Mutational analysis of a minibinder against a DUF6884 protein

The target is a DUF6884 domain-containing protein from Bacillales.

Target sequence: MSQLCIIPCGKKKIWDKEPNRGATQVKDTYIGTFHTLCRNYALQFTDQWVVLSAKHGFLMPEDIVDENYDVTFNQKEKEIITLERLQHQVKAKRLDQVEELIILTGKKYKKVIEGSFDDRMPMKFPLEAYNGMGYMQQALKKAVENNIPIH

Starting minibinder, 63 residues: MEEYLKVFERYRILLAKVERAAAEVERSGSARDAEELKLLIKKAERLAAELERLFREMLASAQ

All structures and binding effects described here are computed, and would have to be confirmed by experiment.

Variant 1 carries L47→H in the binder's second helix, where the leucine has no stable contact with the target. Relative to the starting design, which is the incumbent (the best design so far), it is predicted to bind worse. No reliable binding pose emerges, so contacts cannot explain the loss. A polar histidine may disturb the binder's own hydrophobic packing.

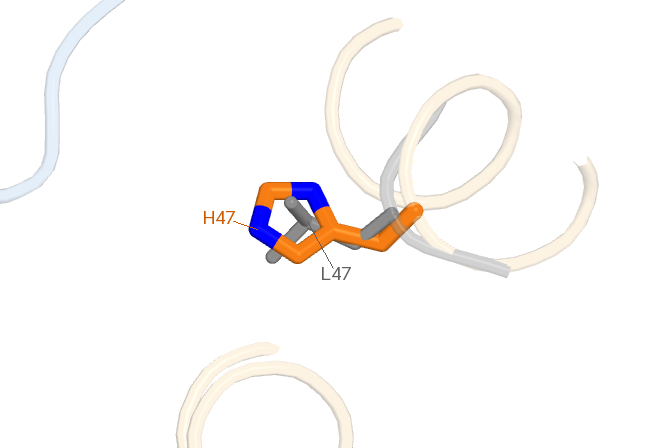
Binder mutation L47→H, with no target residue near enough to draw; close-ups show the old side chain in gray, the new one in orange and any target residues in blue. Dashes in these pictures mark polar contacts in a single prediction; the text follows the consensus of the predictions, so the two can differ.

Variant 2 combines R10→N in the first helix with R46→Y in the second. Binder R10 forms a salt bridge with target D47, hydrogen-bonds to the backbone of target M1 and rests against M1 and S2. Binder R46 hydrogen-bonds to the backbone of target Q44 and touches F45. Owing to the pair, the complex is predicted to weaken greatly. Its geometry becomes uncertain, and although both arginines had polar contacts to lose, this variant cannot separate their contributions.

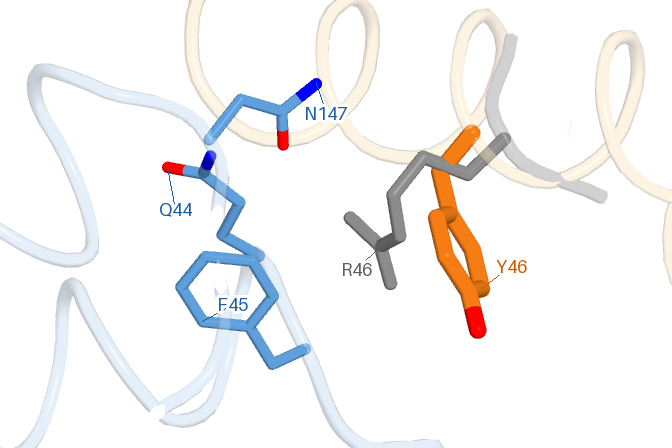
Binder mutation R46→Y beside target Q44, F45 and N147.

Variant 3 makes only R46→K, changing the binder arginine that meets target Q44 and F45. Should it be adopted, the target is expected to be held more weakly. The binder cannot be placed with confidence. Because lysine keeps the positive charge, charge alone seems insufficient to reproduce what arginine does here.

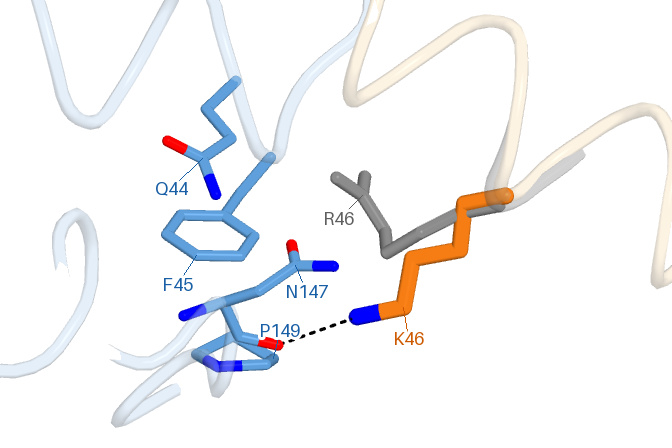
Binder mutation R46→K with target Q44, F45, N147 and P149.

Variant 4 introduces K43→I in the second helix. This binder lysine hydrogen-bonds to the backbone of target L43 and T46 and lies against Q44 and T46, where a target helix gives way to a loop. The mutation severely compromises predicted affinity, and no dependable pose is found. Helix ends commonly expose backbone carbonyls that welcome a positively charged hydrogen-bond donor, a role the shorter, nonpolar isoleucine side chain cannot fill.

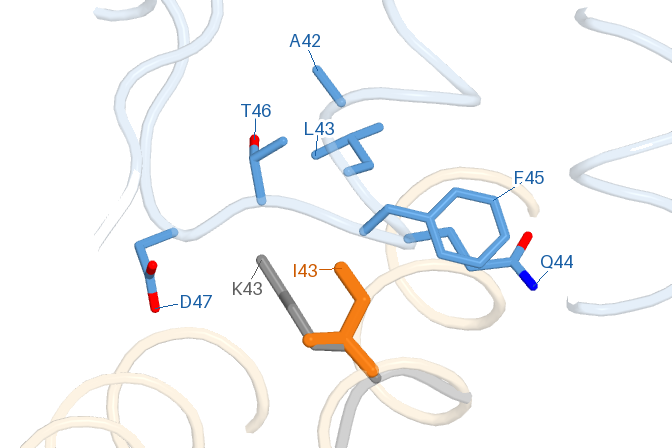
Binder mutation K43→I, overlaid on the incumbent's pose, with target residues A42 through D47.

Variant 5 carries R10→Y, replacing the binder arginine that links target M1, S2 and D47. For this mutation, computed binding is much lower. The arrangement of the two chains is unresolved. Tyrosine can donate a hydrogen bond, but its neutral ring probably cannot substitute for a flexible, charged group that reaches both an aspartate and the nearby backbone.

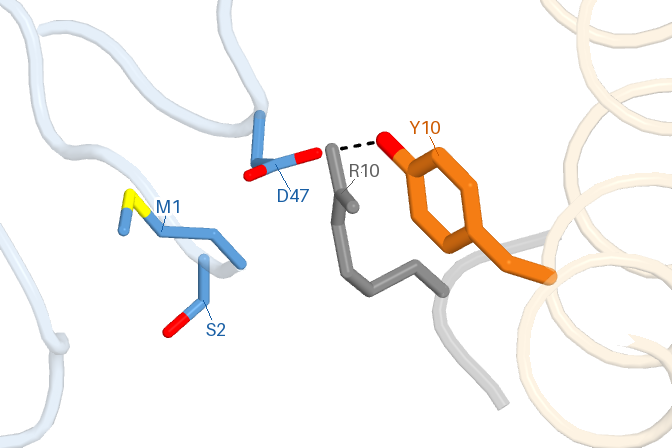
Binder mutation R10→Y beside target M1, S2 and D47.

Variant 6 places E36→W in the second helix, where the glutamate leans on target L43. Set against the incumbent, it is predicted to be a far weaker binder. There is no trustworthy pose from which to read new contacts. Although a neighboring leucine might seem to invite a hydrophobic partner, the indole may be too bulky for the space.

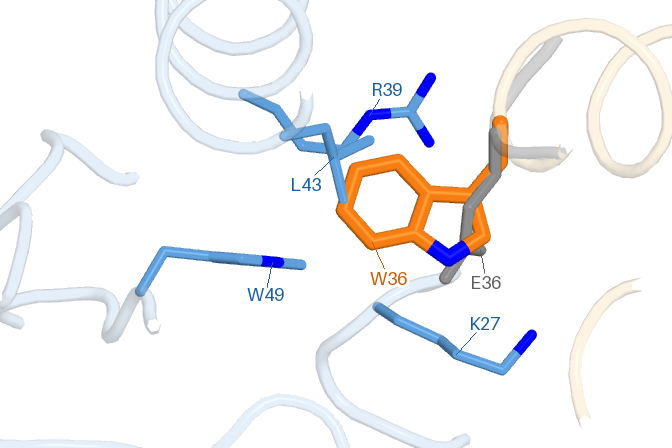
Binder mutation E36→W, overlaid on the incumbent's pose, with target K27, R39, L43 and W49.

Variant 7 carries R46→A, shortening the binder side chain that touches target F45 and bonds to the Q44 backbone. Relative to the incumbent, it is predicted to bind better, and it becomes the new incumbent. A46 makes no lasting target contact. Elsewhere, binder L40 now meets target L43, while binder K43 loses its hydrogen bonds to the backbone of target L43 and T46. A small residue may let the helix settle differently against the target, which the long lysine of variant 3 would not allow.

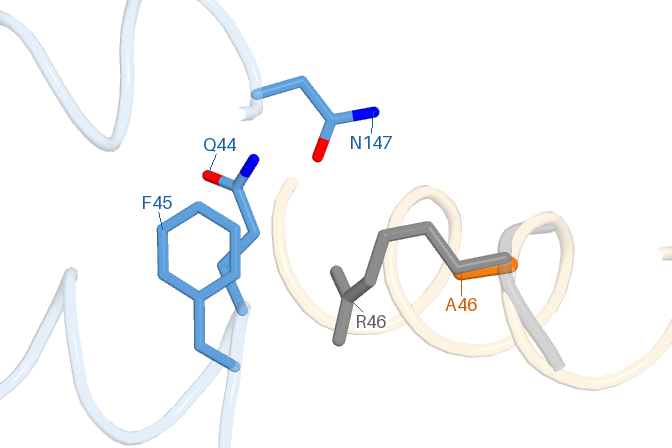
Binder mutation R46→A with target Q44, F45 and N147.

Variant 8 adds L14→S in the first helix, at a leucine with no persistent target contact. Owing to this mutation, the modelled complex strengthens greatly, and S14 is carried forward with A46. The serine does not engage the target either. Binder R10 stops resting against target M1, and binder R32 loses its hydrogen bond to the target Y30 backbone and its packing against target R39. These contact changes do not explain the gain.

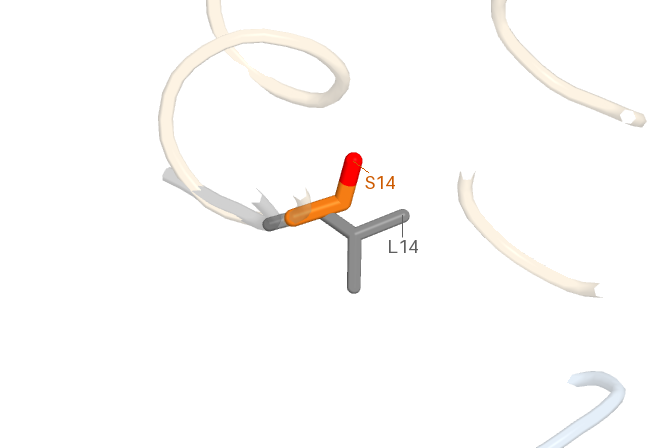
Binder mutation L14→S, with no target residue close enough to show.

Variant 9 pairs E36→G with K43→L. In the incumbent, binder E36 touches target L43, and binder K43 runs along target Q44, F45, T46 and D47, hydrogen-bonding to the F45 backbone. Should both mutations be adopted, the target is expected to be held far more weakly. No convincing pose remains. Glycine may destabilize the second helix, and leucine lacks the lysine's donor group, but either or both could be responsible.

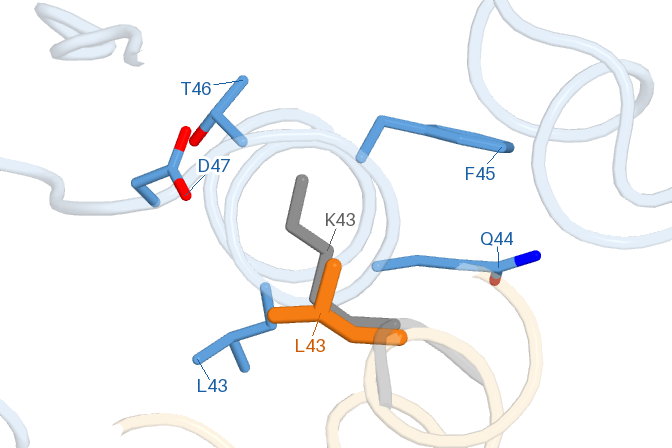
Binder mutation K43→L, overlaid on the incumbent's pose, with target residues L43 through D47.

Variant 10 makes R32→S near the start of the second helix. The arginine hydrogen-bonds to the backbone of target K27, while sitting close to the like charge of target R39. The mutation compromises predicted affinity. S32 has no stable contact with the target, suggesting that the arginine's reach to the K27 loop is worth more than any relief from charge repulsion.

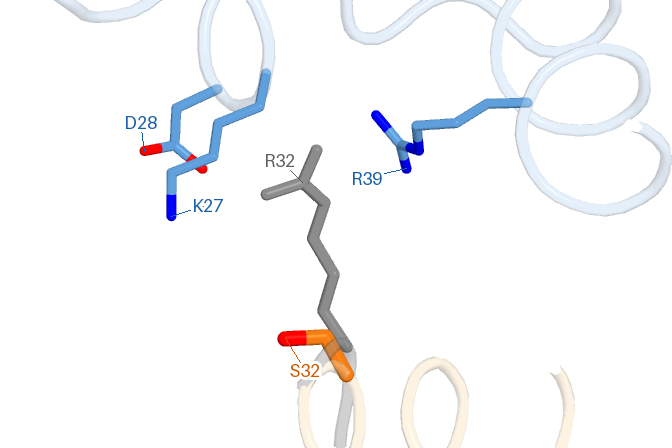
Binder mutation R32→S with target K27, D28 and R39.

Variant 11 introduces K42→F in the second helix, where the lysine lies against target Q44. For this mutation, computed binding is about steady, and the incumbent is retained. The phenylalanine keeps the Q44 contact and also reaches target N147. The position appears to accept either an aliphatic stem or a ring against Q44, with no evident benefit from the added contact.

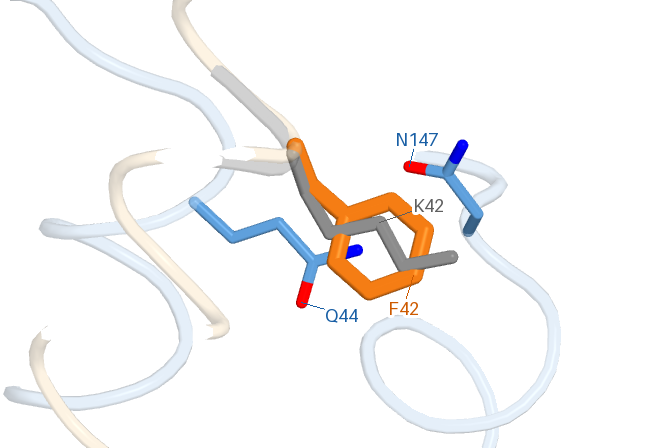
Binder mutation K42→F beside target Q44 and N147.

Variant 12 applies K43→I to the binder now containing S14 and A46, whose lysine spans target Q44 through D47 and bonds to the F45 backbone. Set against the incumbent, it is a much weaker binder in the prediction. Once more the binder cannot be reliably positioned. The lysine has changed backbone partners since variant 4, yet the need for a donor seems to persist.

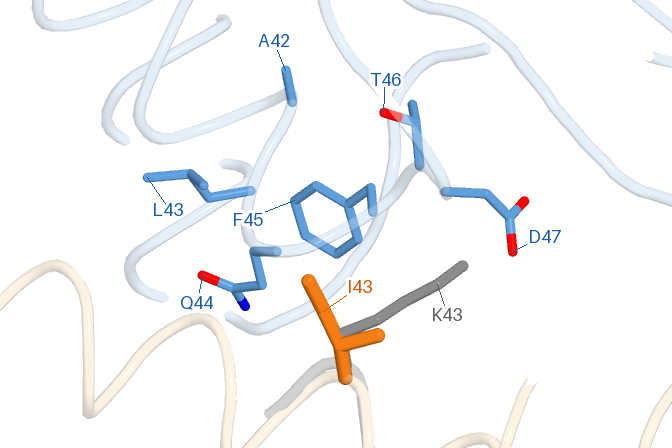
Binder mutation K43→I, superimposed on the incumbent's pose, with target residues A42 through D47.

Variant 13 carries K43→R, at the same binder lysine lying along target Q44 through D47. Relative to the incumbent, it is predicted to bind about the same, so lysine stays. The arginine contacts target Q44, F45 and T46, hydrogen-bonds to the F45 and T46 backbone and forms a salt bridge with D47. Together with the isoleucine results, this suggests that the site suits a long, positively charged donor, although the extra polar contacts bring no clear advantage.

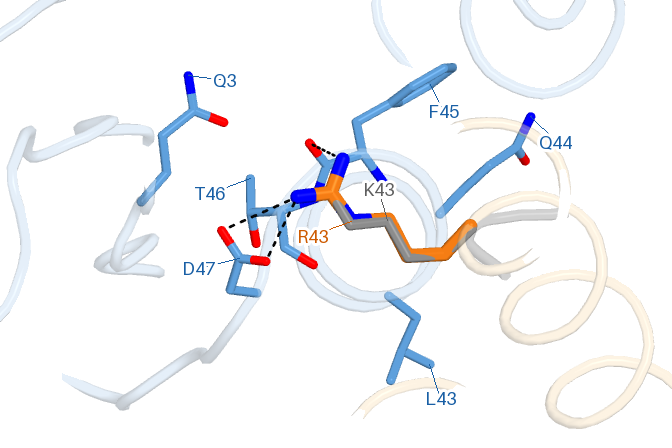
Binder mutation K43→R with target Q3 and residues L43 through D47.

Variant 14 combines E50→S and F55→Y in the second helix, where neither original residue consistently touches the target. Owing to the two mutations, the complex is predicted to strengthen, and both pass into the incumbent. Neither S50 nor Y55 gains a stable target contact, so the interface offers no explanation. The effect may act through the binder's own structure, and cannot be assigned to either mutation alone.

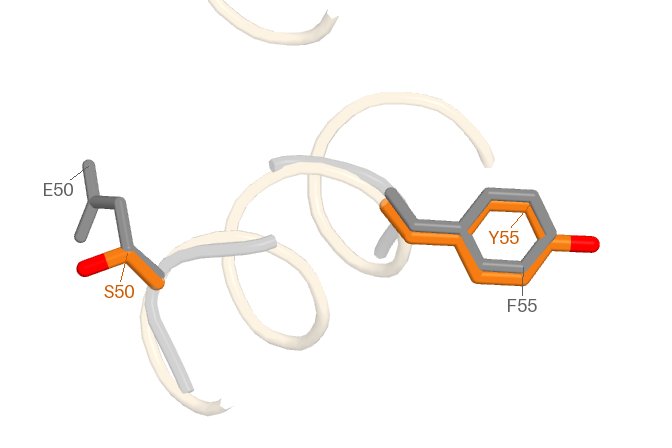
Binder mutations E50→S and F55→Y, with no target residue near enough to draw.

Variant 15 makes R10→L. Here the binder arginine pairs with target D47, touches S2 and hydrogen-bonds to the M1 backbone. Should leucine be adopted, the target is expected to be held much more weakly. L10 still rests against target S2 and D47, but the salt bridge and hydrogen bond are gone, and binder K43 also loses its bond to the target F45 backbone. As with tyrosine, and consistent with the double mutant containing asparagine, a neutral side chain seems unable to replace the arginine's polar interactions.

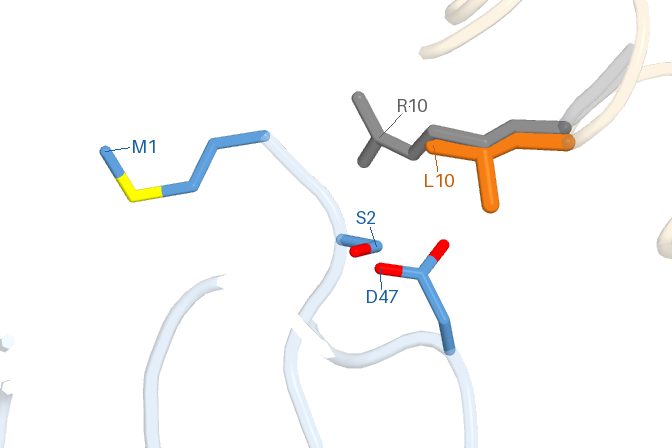
Binder mutation R10→L beside target M1, S2 and D47.

Variant 16 introduces L39→N in the second helix, where the leucine nestles against N40, L43 and Q44 of the target helix. The mutation sharply compromises modelled affinity. N39 hydrogen-bonds to target N40 and still touches L43 and Q44. The new bond probably fails to repay the cost of shielding an amide from water and giving up leucine's hydrophobic surface.

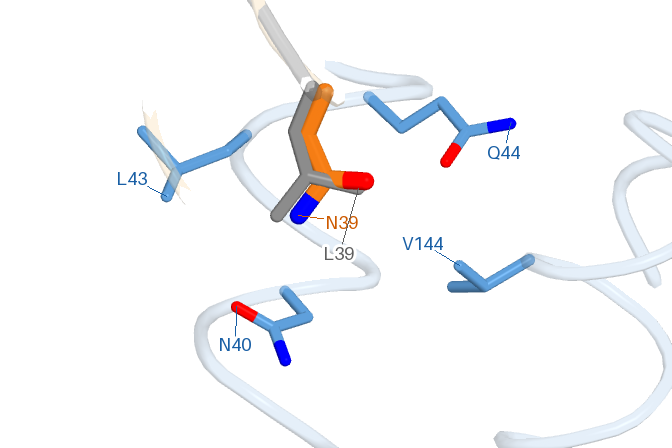
Binder mutation L39→N with target N40, L43, Q44 and V144.

Variant 17 places K43→I in the incumbent that also carries S50 and Y55, where the lysine still lines target Q44 through D47 and bonds to the F45 backbone. For this mutation, predicted binding is far lower. No reliable pose is obtained, as in both earlier backgrounds, supporting the inference that a branched hydrocarbon does not suit this stretch of target backbone.

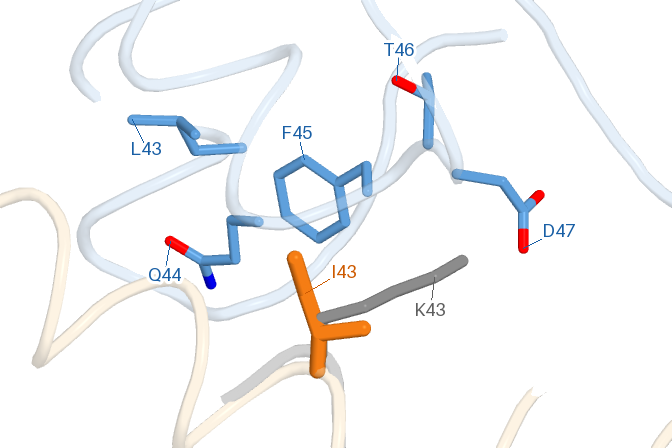
Binder mutation K43→I, overlaid on the incumbent's pose, with target residues L43 through D47.

The best design overall is variant 14, which carries L14→S, R46→A, E50→S and F55→Y. It is predicted to bind far better than the starting design, and its interface is modelled with confidence.

Final sequence: MEEYLKVFERYRISLAKVERAAAEVERSGSARDAEELKLLIKKAEALAASLERLYREMLASAQ

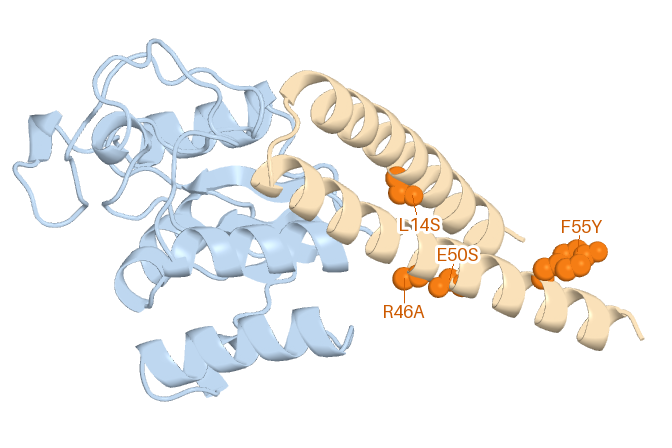
The whole final complex, with the target in pale blue, the binder in pale orange and side chains that differ from the start as orange spheres.

Against this target, the predictions favor a hydrophobic contact flanked by long, positively charged side chains. Binder position 39 prefers leucine against target N40, L43 and Q44, with binder E36 and L40 also meeting target L43. Binder position 43 calls for lysine or arginine to engage the backbone at the end of the target helix, and position 10 for arginine to join target D47 and the M1 backbone. Arginine is also preferred over serine at binder position 32, where in the final design it bonds to the backbone of target K27 and Y30 and pairs with D28. Binder K6 pairs with target E99 and binder K17 bonds to the target D47 backbone, although neither is varied, while binder position 42 accepts lysine or phenylalanine.

The predictions disfavor neutral replacements at binder positions 10 and 43, asparagine at 39, tryptophan at 36, lysine at 46 and histidine at 47. They favor keeping the central contacts while placing serine at 14, alanine at 46, and serine with tyrosine at 50 and 55, none of which makes a stable contact with the target.